# A nanobody against sirohydrochlorin cobaltochelatase

The target was sirohydrochlorin cobaltochelatase from Methanosarcinales: MDEIGILVMGHGSKLPYNKEIVESVAKNLAKKHDIRVQTAYMGMNEPSIEEGLRMLAETGVKRIVAVPIFLAHGVHTLKDIPRVLGVSEGKTESITVNGNTVEVSYAGPLGADERIADIAFSRVQEVL

The starting nanobody, numbered sequentially rather than by an antibody scheme, was: QVQLQESGGGLVQAGGSLRLSCTTSGLISIIDDMSWFRQAPGEEREFVGAIELSSGNTDYADSVKGRFTISRDNAKNTFYLQMNSLKTEDTAVYYCAALVSDPDRPGLYYNYWGQGTQVTVSS

This is the structural model for those sequences.
């Protein structure tokens, strides 16, 4: 795992909430799995996806796995992000960033995971 | 420049207790979390638990919840792993590690590790 970096991608927002979630996810990934993690955003927050990719590549990792912190597929995950990454979902492409050759893989969104229902039920309980 | 040093490992019977220490020195202001990992022979290193320095919040692997507790002594720059109700499965080399956000190096990752301390739980 020492040669792998994770690019945790959020939508971005003028409000702080998306950034707070994305940073929390990134911290927990790095904390529990001992993997270098960089956050990035489609807009309104920094770094951009392009900048985040460059930042990770410069650390010497050999492979970057880009993961979108989105509940489901949509225009952003199917069109916008693949275009910026140069990589289709579930695929891996070799790219050169500032003279560094790195493999980039694009993972899917969170999707229909049972753990999301547990979180939702906790939110229900908080207002009962 | 953070230095970490573990101590307190040893041989203990199942059901017993042991307290590990991790002394920190250097630029501790860059540390987000202090964490414990362990590695049994032939296994990958696994997360045990962490304490976030800014909040004091702790997080534990499911396998140790309720049995292990992380605490901090700010005056001594020392972190502890209190291990109770030990099982033979807890036998491993235990490492402390610092999760850092270094402005000179992008990303969040464990930059600093101790050398490890052996814990052996006999039946």
């Amino acid at each position: 795992m020492d040669e792998i970096g994770i690019l945790v991608m959020g939508h971005g927002s003028k409000l702080p909430y998306n950034k707070e979630i994305v940073e929390s996810v990134a911290k927990n990934l790095a904390k529990k799995h001992d993997i270098r993690v960089q956050t990035a955003y489609m807009g309104m927050n920094e770094p951009s996806i392009e900048e985040g990719l460059r930042m990770l590549a410069e650390t010497g990792v050999k492979r970057i796995v880009a993961v979108p912190i989105f509940l489901a597929h949509g225009v952003h995950t199917l069109k916008d992000i693949p275009r910026v990454l140069g990589v289709s979902e579930g695929k891996t492409e070799s790219i050169t960033v500032n003279g560094n050759t790195v493999e980039v893989s694009y993972a899917g969104p969170l999707g229909a995971d049972e753990r999301i229902a547990d979180i939702a039920f906790s939110r229900v309980q908080e207002v009962l | 420049q953070v230095q970490l040093q573990e101590s307190g490992g040893g041989l203990v019977q199942a059901g017993g207790s042991l307290r590990l220490s991790c002394t920190t020195s250097g630029l501790i202001s860059i540390i987000d979390d202090m964490s414990w990992f362990r590695q049994a022979p032939g296994e990958e290193r696994e997360f045990v638990g962490a304490i976030e320095l800014s909040s004091g919040n702790t997080d534990y692997a499911d396998s140790v919840k309720g049995r292990f507790t992380i605490s901090r002594d700010n005056a001594k720059n020392t972190f502890y792993l209190q291990m109770n109700s030990l099982k033979t499965e807890d036998t491993a080399v235990y490492y402390c590690a610092a999760l850092v956000s270094d402005p000179d190096r992008p990303g969040l990752y464990y930059n600093y590790w101790g050398q490890g301390t052996q814990v052996t739980v006999s039946s």

Binding was never measured, and every structure and outcome below is a computational prediction.

## L99->Y

The change L99->Y in CDR3 was predicted to be deleterious. Leucine had rested against target A30 and K31, and tyrosine extended that contact to K27. However, the binder moved, and its F47 and D59 lost their interactions with target K31. The larger ring may have needed more room than this helix surface allowed. The starting design remained the parent, the best so far.

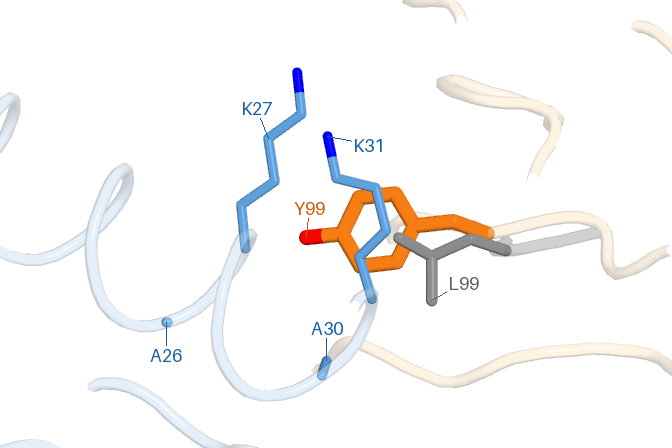
L99->Y beside target A26, K27, A30 and K31, with the old side chain gray, the new one orange and target residues blue. Here and below, any dashes link polar atoms that lie close in one sampled model; only those that persist from model to model count as bonds in the text.

## P106->A

The calculation favored P106->A in CDR3, and this design became the parent. Alanine preserved the backbone hydrogen bond to target R36 and the contact with M55, but no longer reached T59. The contacts did not explain the gain.

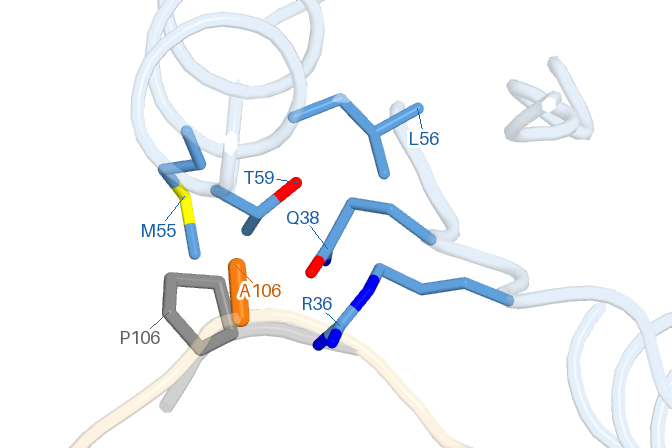
P106->A with target R36, Q38, M55, L56 and T59.

## S35->T

The CDR1 change S35->T was strongly disfavored and was discarded. Both side chains only grazed target K31, and binder D33 even gained a salt bridge to that lysine. The cost may have arisen within the nanobody, since nothing at the interface accounted for it.

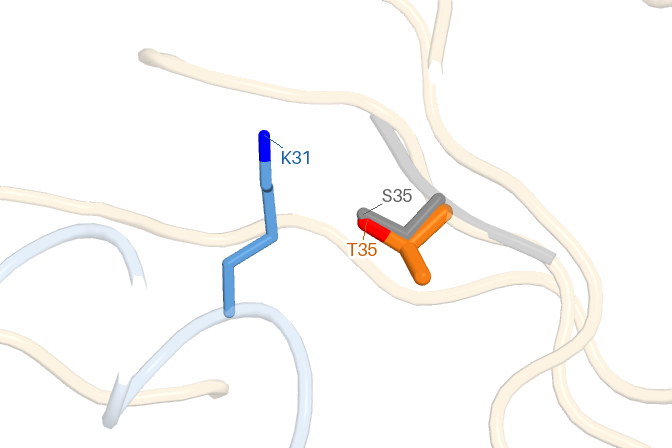
S35->T near target K31.

## Y109->W

Y109->W in CDR3 was predicted to be beneficial and was carried forward. Tyrosine had lain against target R36. Tryptophan instead settled against A26 and K27 of the helix and hydrogen-bonded to E23, while its backbone paired with V37 of the strand. An indole suits such a site, offering a broad nonpolar face and an NH donor for a carboxylate.

The binder also repositioned. Its D33 gained a salt bridge to target K31 as D59 lost one, and its R105 was no longer near the like charge of target R36. In the starting design binder L108 had been the partner of V37, so the loop appeared to have slipped along the strand by a residue.

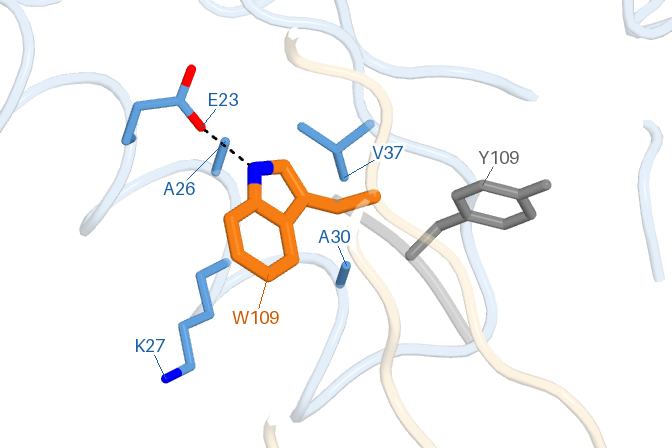
Y109->W with target E23, A26, K27, A30 and V37, the old binder superimposed on the new pose.

## N111->I

The calculation strongly disfavored N111->I in CDR3, so the parent was retained. Asparagine had hydrogen-bonded to the backbone of target A30. Isoleucine touched target K31 and D34 but had no side-chain donor. Nonpolar contact was probably a poor substitute for satisfying a backbone group near the end of the helix.

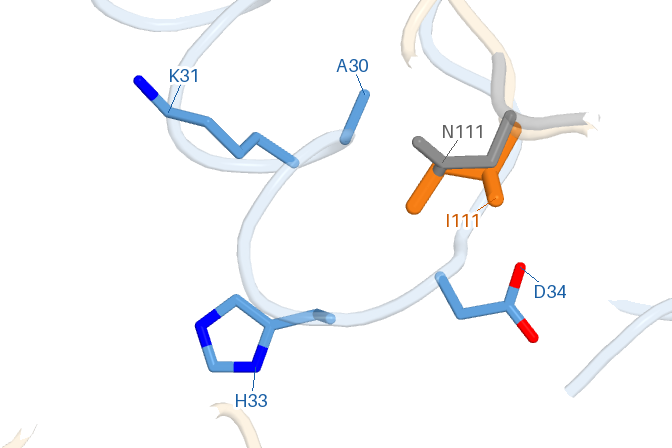
N111->I with target A30, K31, H33 and D34.

## A50->E and G107->F

Together, A50->E in CDR2 and G107->F in CDR3 were predicted to be highly deleterious, and neither was kept. Glutamate added a salt bridge to target K31, which alanine had simply touched. Phenylalanine preserved glycine's backbone pairing with target T39 and reached E46 and P47. Meanwhile, binder W109 lost its hydrogen bond to target E23. That loss may have contributed, but the penalty could not be assigned to either change.

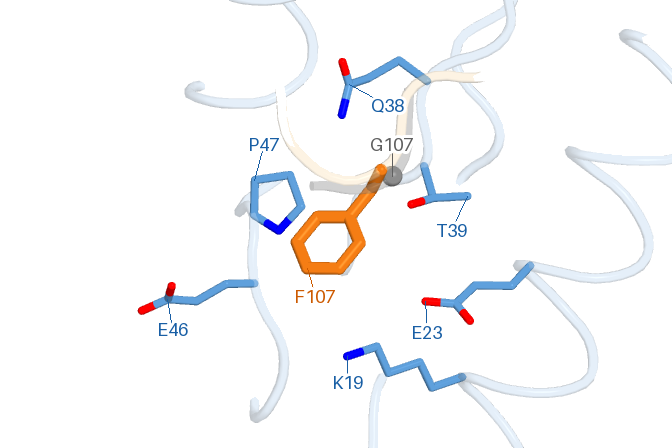
G107->F with target K19, E23, Q38, T39, E46 and P47.

## G107->N

On its own, G107->N was disfavored, leaving the parent in place. Asparagine maintained the backbone pairing with target T39, leaned against that residue and added a backbone hydrogen bond to Q38. Again binder W109 lost its bond to target E23. A side chain here may have disturbed a loop shape that glycine, with its small size and backbone freedom, adopted easily.

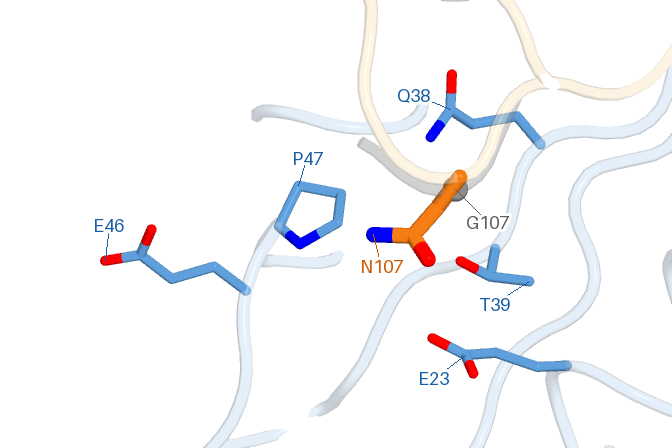
G107->N with target E23, Q38, T39, E46 and P47.

## S35->A

S35->A was predicted to be severely deleterious and was dropped. Serine had made only marginal contact with target K31, yet with alanine the complex could not be modelled reliably. Since both adding a methyl group and removing the hydroxyl were costly, serine's particular size and polarity may have supported the nanobody's binding face.

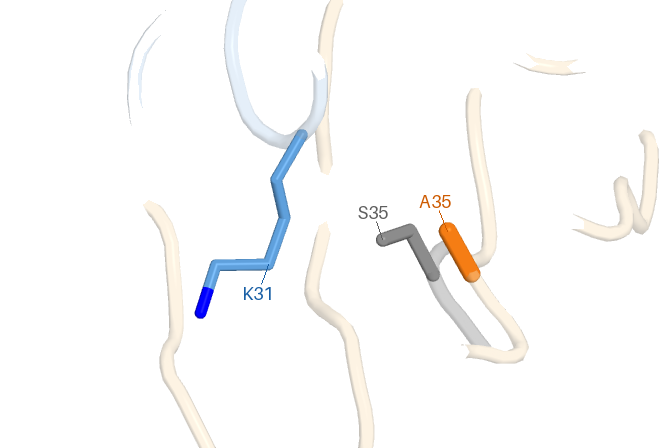
S35->A near target K31.

## D33->L and S35->D

The CDR1 pair D33->L and S35->D was disfavored by the calculation and was not adopted. Leucine still touched target K31 but gave up aspartate's salt bridges to K27 and K31. The new D35 lay against K31 without forming a salt bridge, although binder D59 regained one. Moving the negative charge apparently failed to replace the original pairing, though either change could have caused the decline.

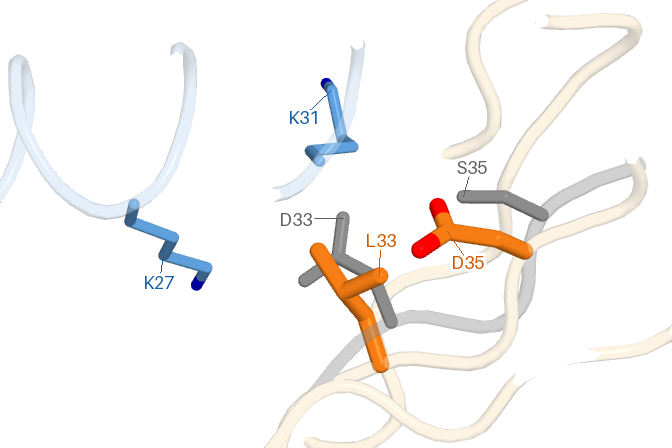
D33->L and S35->D with target K27 and K31.

## D32->N and A106->P

Combining D32->N in CDR1 with A106->P in CDR3 was predicted to be beneficial, and this design became the parent. Position 32 only brushed target K27 before and after, and position 106 kept its backbone hydrogen bond to target Q38, so the contacts offered no explanation. The restored proline might have stiffened the loop in the arrangement it had taken with W109, but the gain could equally have come from N32.

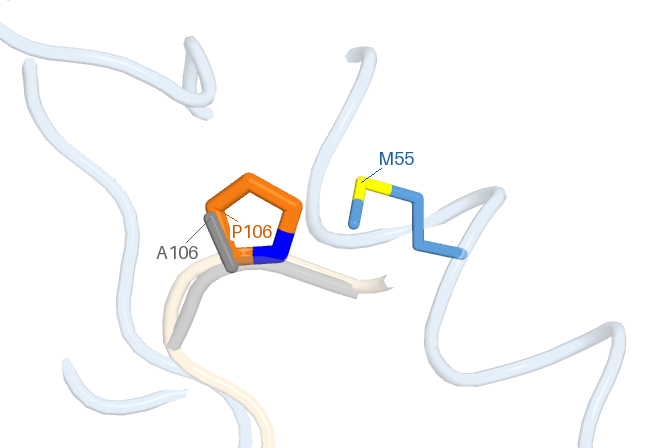
A106->P near target M55.

## P106->G and G107->N

The calculation disfavored P106->G with G107->N, and the parent stood. Glycine at 106 retained the backbone hydrogen bond to target Q38. Asparagine at 107 touched and hydrogen-bonded to target E23, but the backbone pairing with T39 was lost. The result agreed with the earlier cost of G107->N, while leaving the effect of removing proline unresolved.

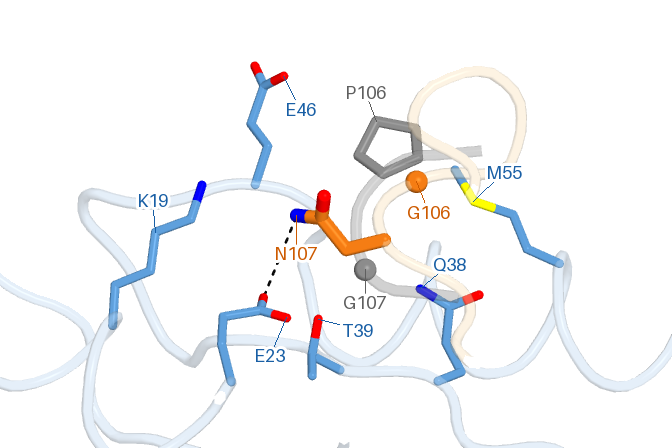
P106->G and G107->N with target E23, Q38, T39 and M55.

## D33->W and L108->H

D33->W in CDR1 with L108->H in CDR3 was predicted to be deleterious and was set aside. Tryptophan touched target K31 but could not form aspartate's salt bridges, and binder E52 also lost its bridge to target K27. Leucine had sat against target Q38 and T59, whereas histidine hydrogen-bonded to R36 and Q38 and reached L56. Poorer charge pairing along the helix plausibly outweighed these additions, but histidine was not tested separately.

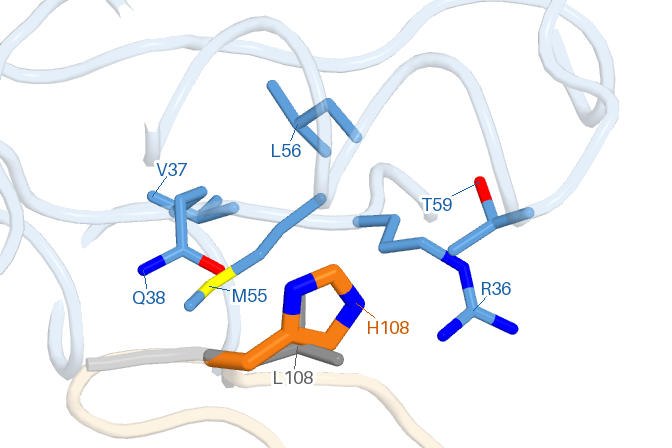
L108->H with target R36, Q38, L56 and T59.

## S35->Y and R105->T

The combination of S35->Y and the CDR3 change R105->T was heavily disfavored and was rejected. Tyrosine pressed against target K31, and threonine met target M55, which arginine had only skimmed. Binder F37 and F47 lost contact with target K32, and binder A50 with K31. The bulky tyrosine may have held the helix away from these residues, in keeping with the earlier sensitivity of position 35.

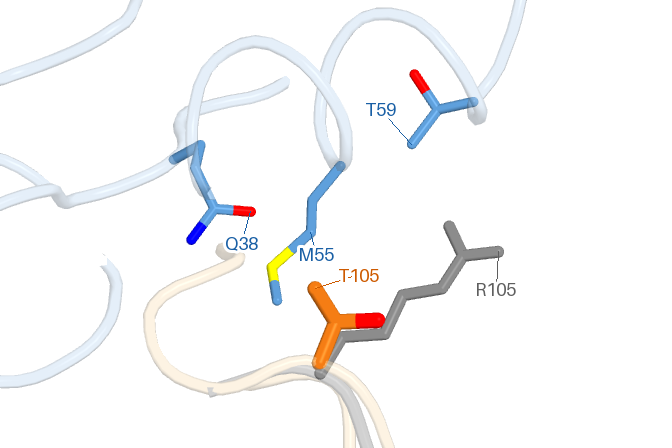
R105->T with target Q38, M55 and T59.

## Y110->D

Y110->D in CDR3 was predicted to be neutral, so the parent was unchanged. Tyrosine had been only loosely in touch with target A30 and R36, whereas aspartate formed a salt bridge with R36. Binder R45 also gained a bridge to target D34, while binder W113 lost its hydrogen bond to it. The new charge pairs may have done no more than offset that loss and the cost of shedding water.

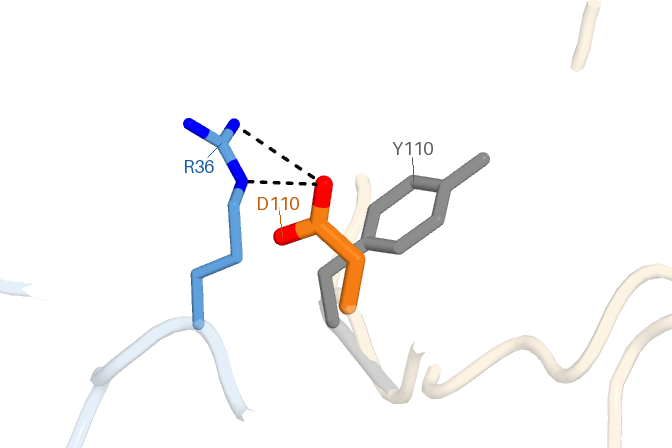
Y110->D beside target R36.

## G107->H

G107->H was strongly disfavored and went no further. Histidine kept the backbone pairing with target T39, hydrogen-bonded to E23 and made contact with E23, T39 and P47. These additions did not explain the penalty. As every replacement of this glycine had accompanied a decline, strain in the loop was a plausible cause.

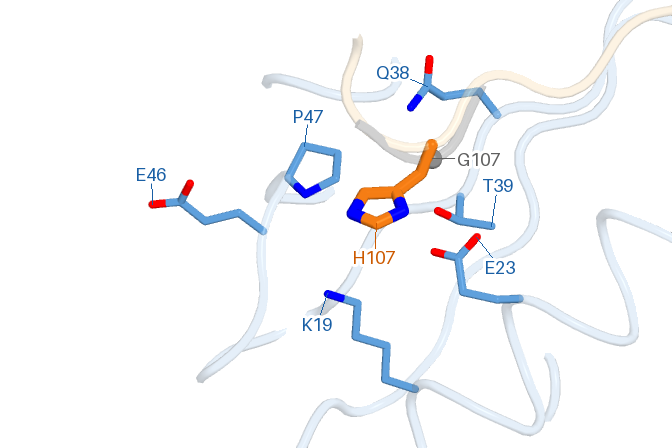
G107->H with target E23, T39, E46 and P47.

## W109->Y

The reversion W109->Y was predicted to be highly deleterious, and tryptophan was retained. Tyrosine returned to target R36, abandoning the contacts with E23, A26, K27 and V37. The binder moved as well: its G107 lost the pairing with target T39, and the backbone of its P106 switched from target Q38 back to R36. This supported the inference that tryptophan anchored the loop's alignment along the strand.

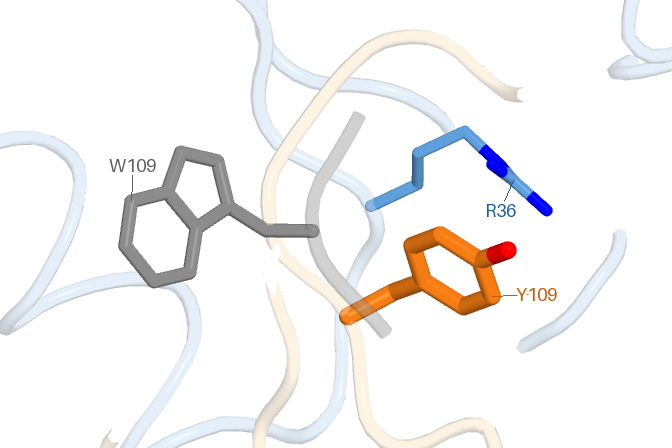
W109->Y with target R36, the old binder superimposed on the new pose.

## P106->L and N111->M

The calculation strongly disfavored P106->L with N111->M, and both were discarded. Leucine kept the backbone hydrogen bond to target Q38 and reached E46 and P47. Methionine lay against target K31 but lacked asparagine's bond to the A30 backbone. The resemblance to N111->I suggested that this missing bond mattered, although leucine may have shared the cost.

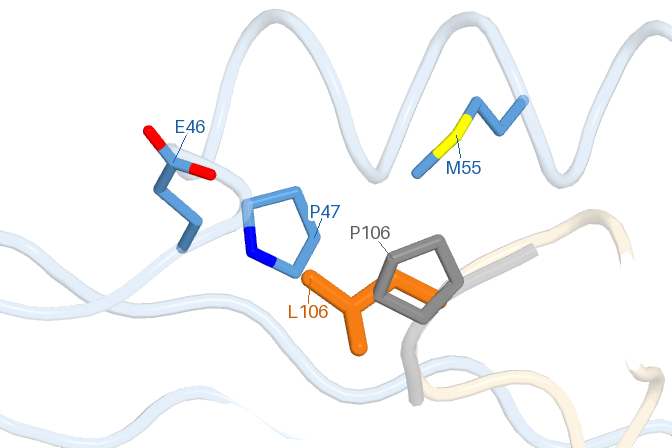
P106->L with target E46, P47 and M55.

## R105->I

R105->I was predicted to be neutral and did not replace the parent. Arginine had lightly touched target M55 and T59. Isoleucine fitted more closely against M55, and binder R45 gained a salt bridge to target D34. Tolerance of such different side chains suggested that position 105 contributed little to recognition.

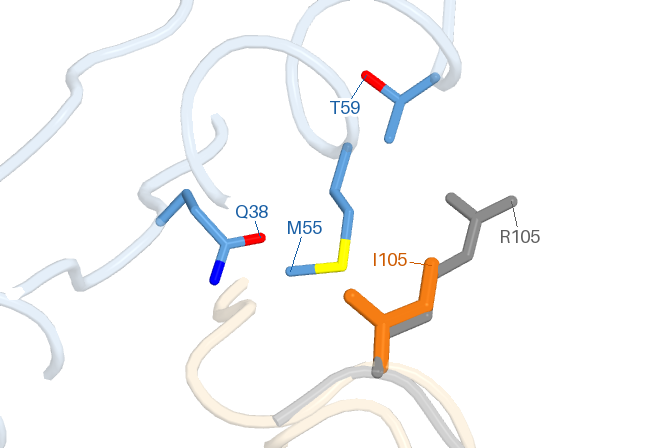
R105->I with target Q38, M55 and T59.

## The final design

The best design overall came from D32->N with A106->P. Because proline had been restored, it differed from the start only by D32->N and Y109->W. The calculation greatly favored it over the starting nanobody and modelled its interface with confidence.

Its sequence was: QVQLQESGGGLVQAGGSLRLSCTTSGLISIINDMSWFRQAPGEEREFVGAIELSSGNTDYADSVKGRFTISRDNAKNTFYLQMNSLKTEDTAVYYCAALVSDPDRPGLWYNYWGQGTQVTVSS

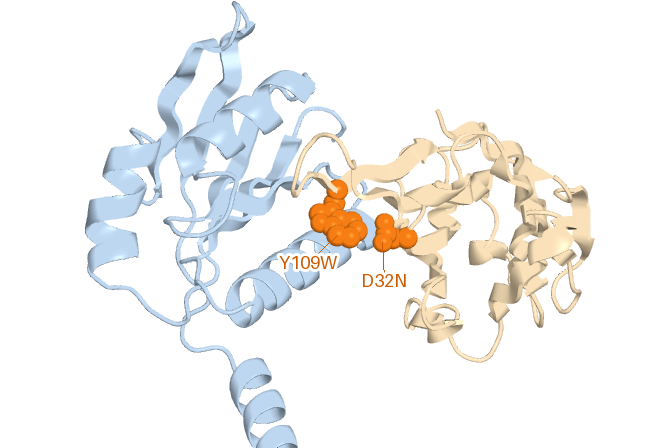
The final complex, with the target pale blue, the binder pale orange and side chains that differ from the start shown as orange spheres.

## What the predictions favor against this target

The predictions favored a CDR3 that bridged the target's helix and neighboring strand. The clearest preference was for tryptophan over tyrosine at binder position 109, lying against target A26 and K27, hydrogen-bonding to E23 and pairing with the V37 backbone. Binder P106 and G107 continued along target Q38 and T39 through backbone hydrogen bonds, with L108 against Q38 and T59. Position 107 was best left as glycine, and position 111 as asparagine, whose amide could bond to the backbone of target A30.

The target's lysines K27, K31 and K32 were met by both charged and nonpolar groups. Binder D33, E52 and D59 supplied carboxylates, while F37, F47, A50 and L99 supplied nonpolar surfaces, and binder W113 engaged target D34. Several of these positions were never varied, so their roles rested on the modelled structure alone.

The calculations argued against replacing binder S35, adding a side chain at 107, making 111 hydrophobic or putting tyrosine at 99. Designs that removed the charge at 33 were also disfavored, though always with another change present. Positions 105 and 110 tolerated the single changes tried, without benefit. Extra contacts repeatedly failed to improve a design, and the predictions favored preserving the loop's alignment and its polar partners.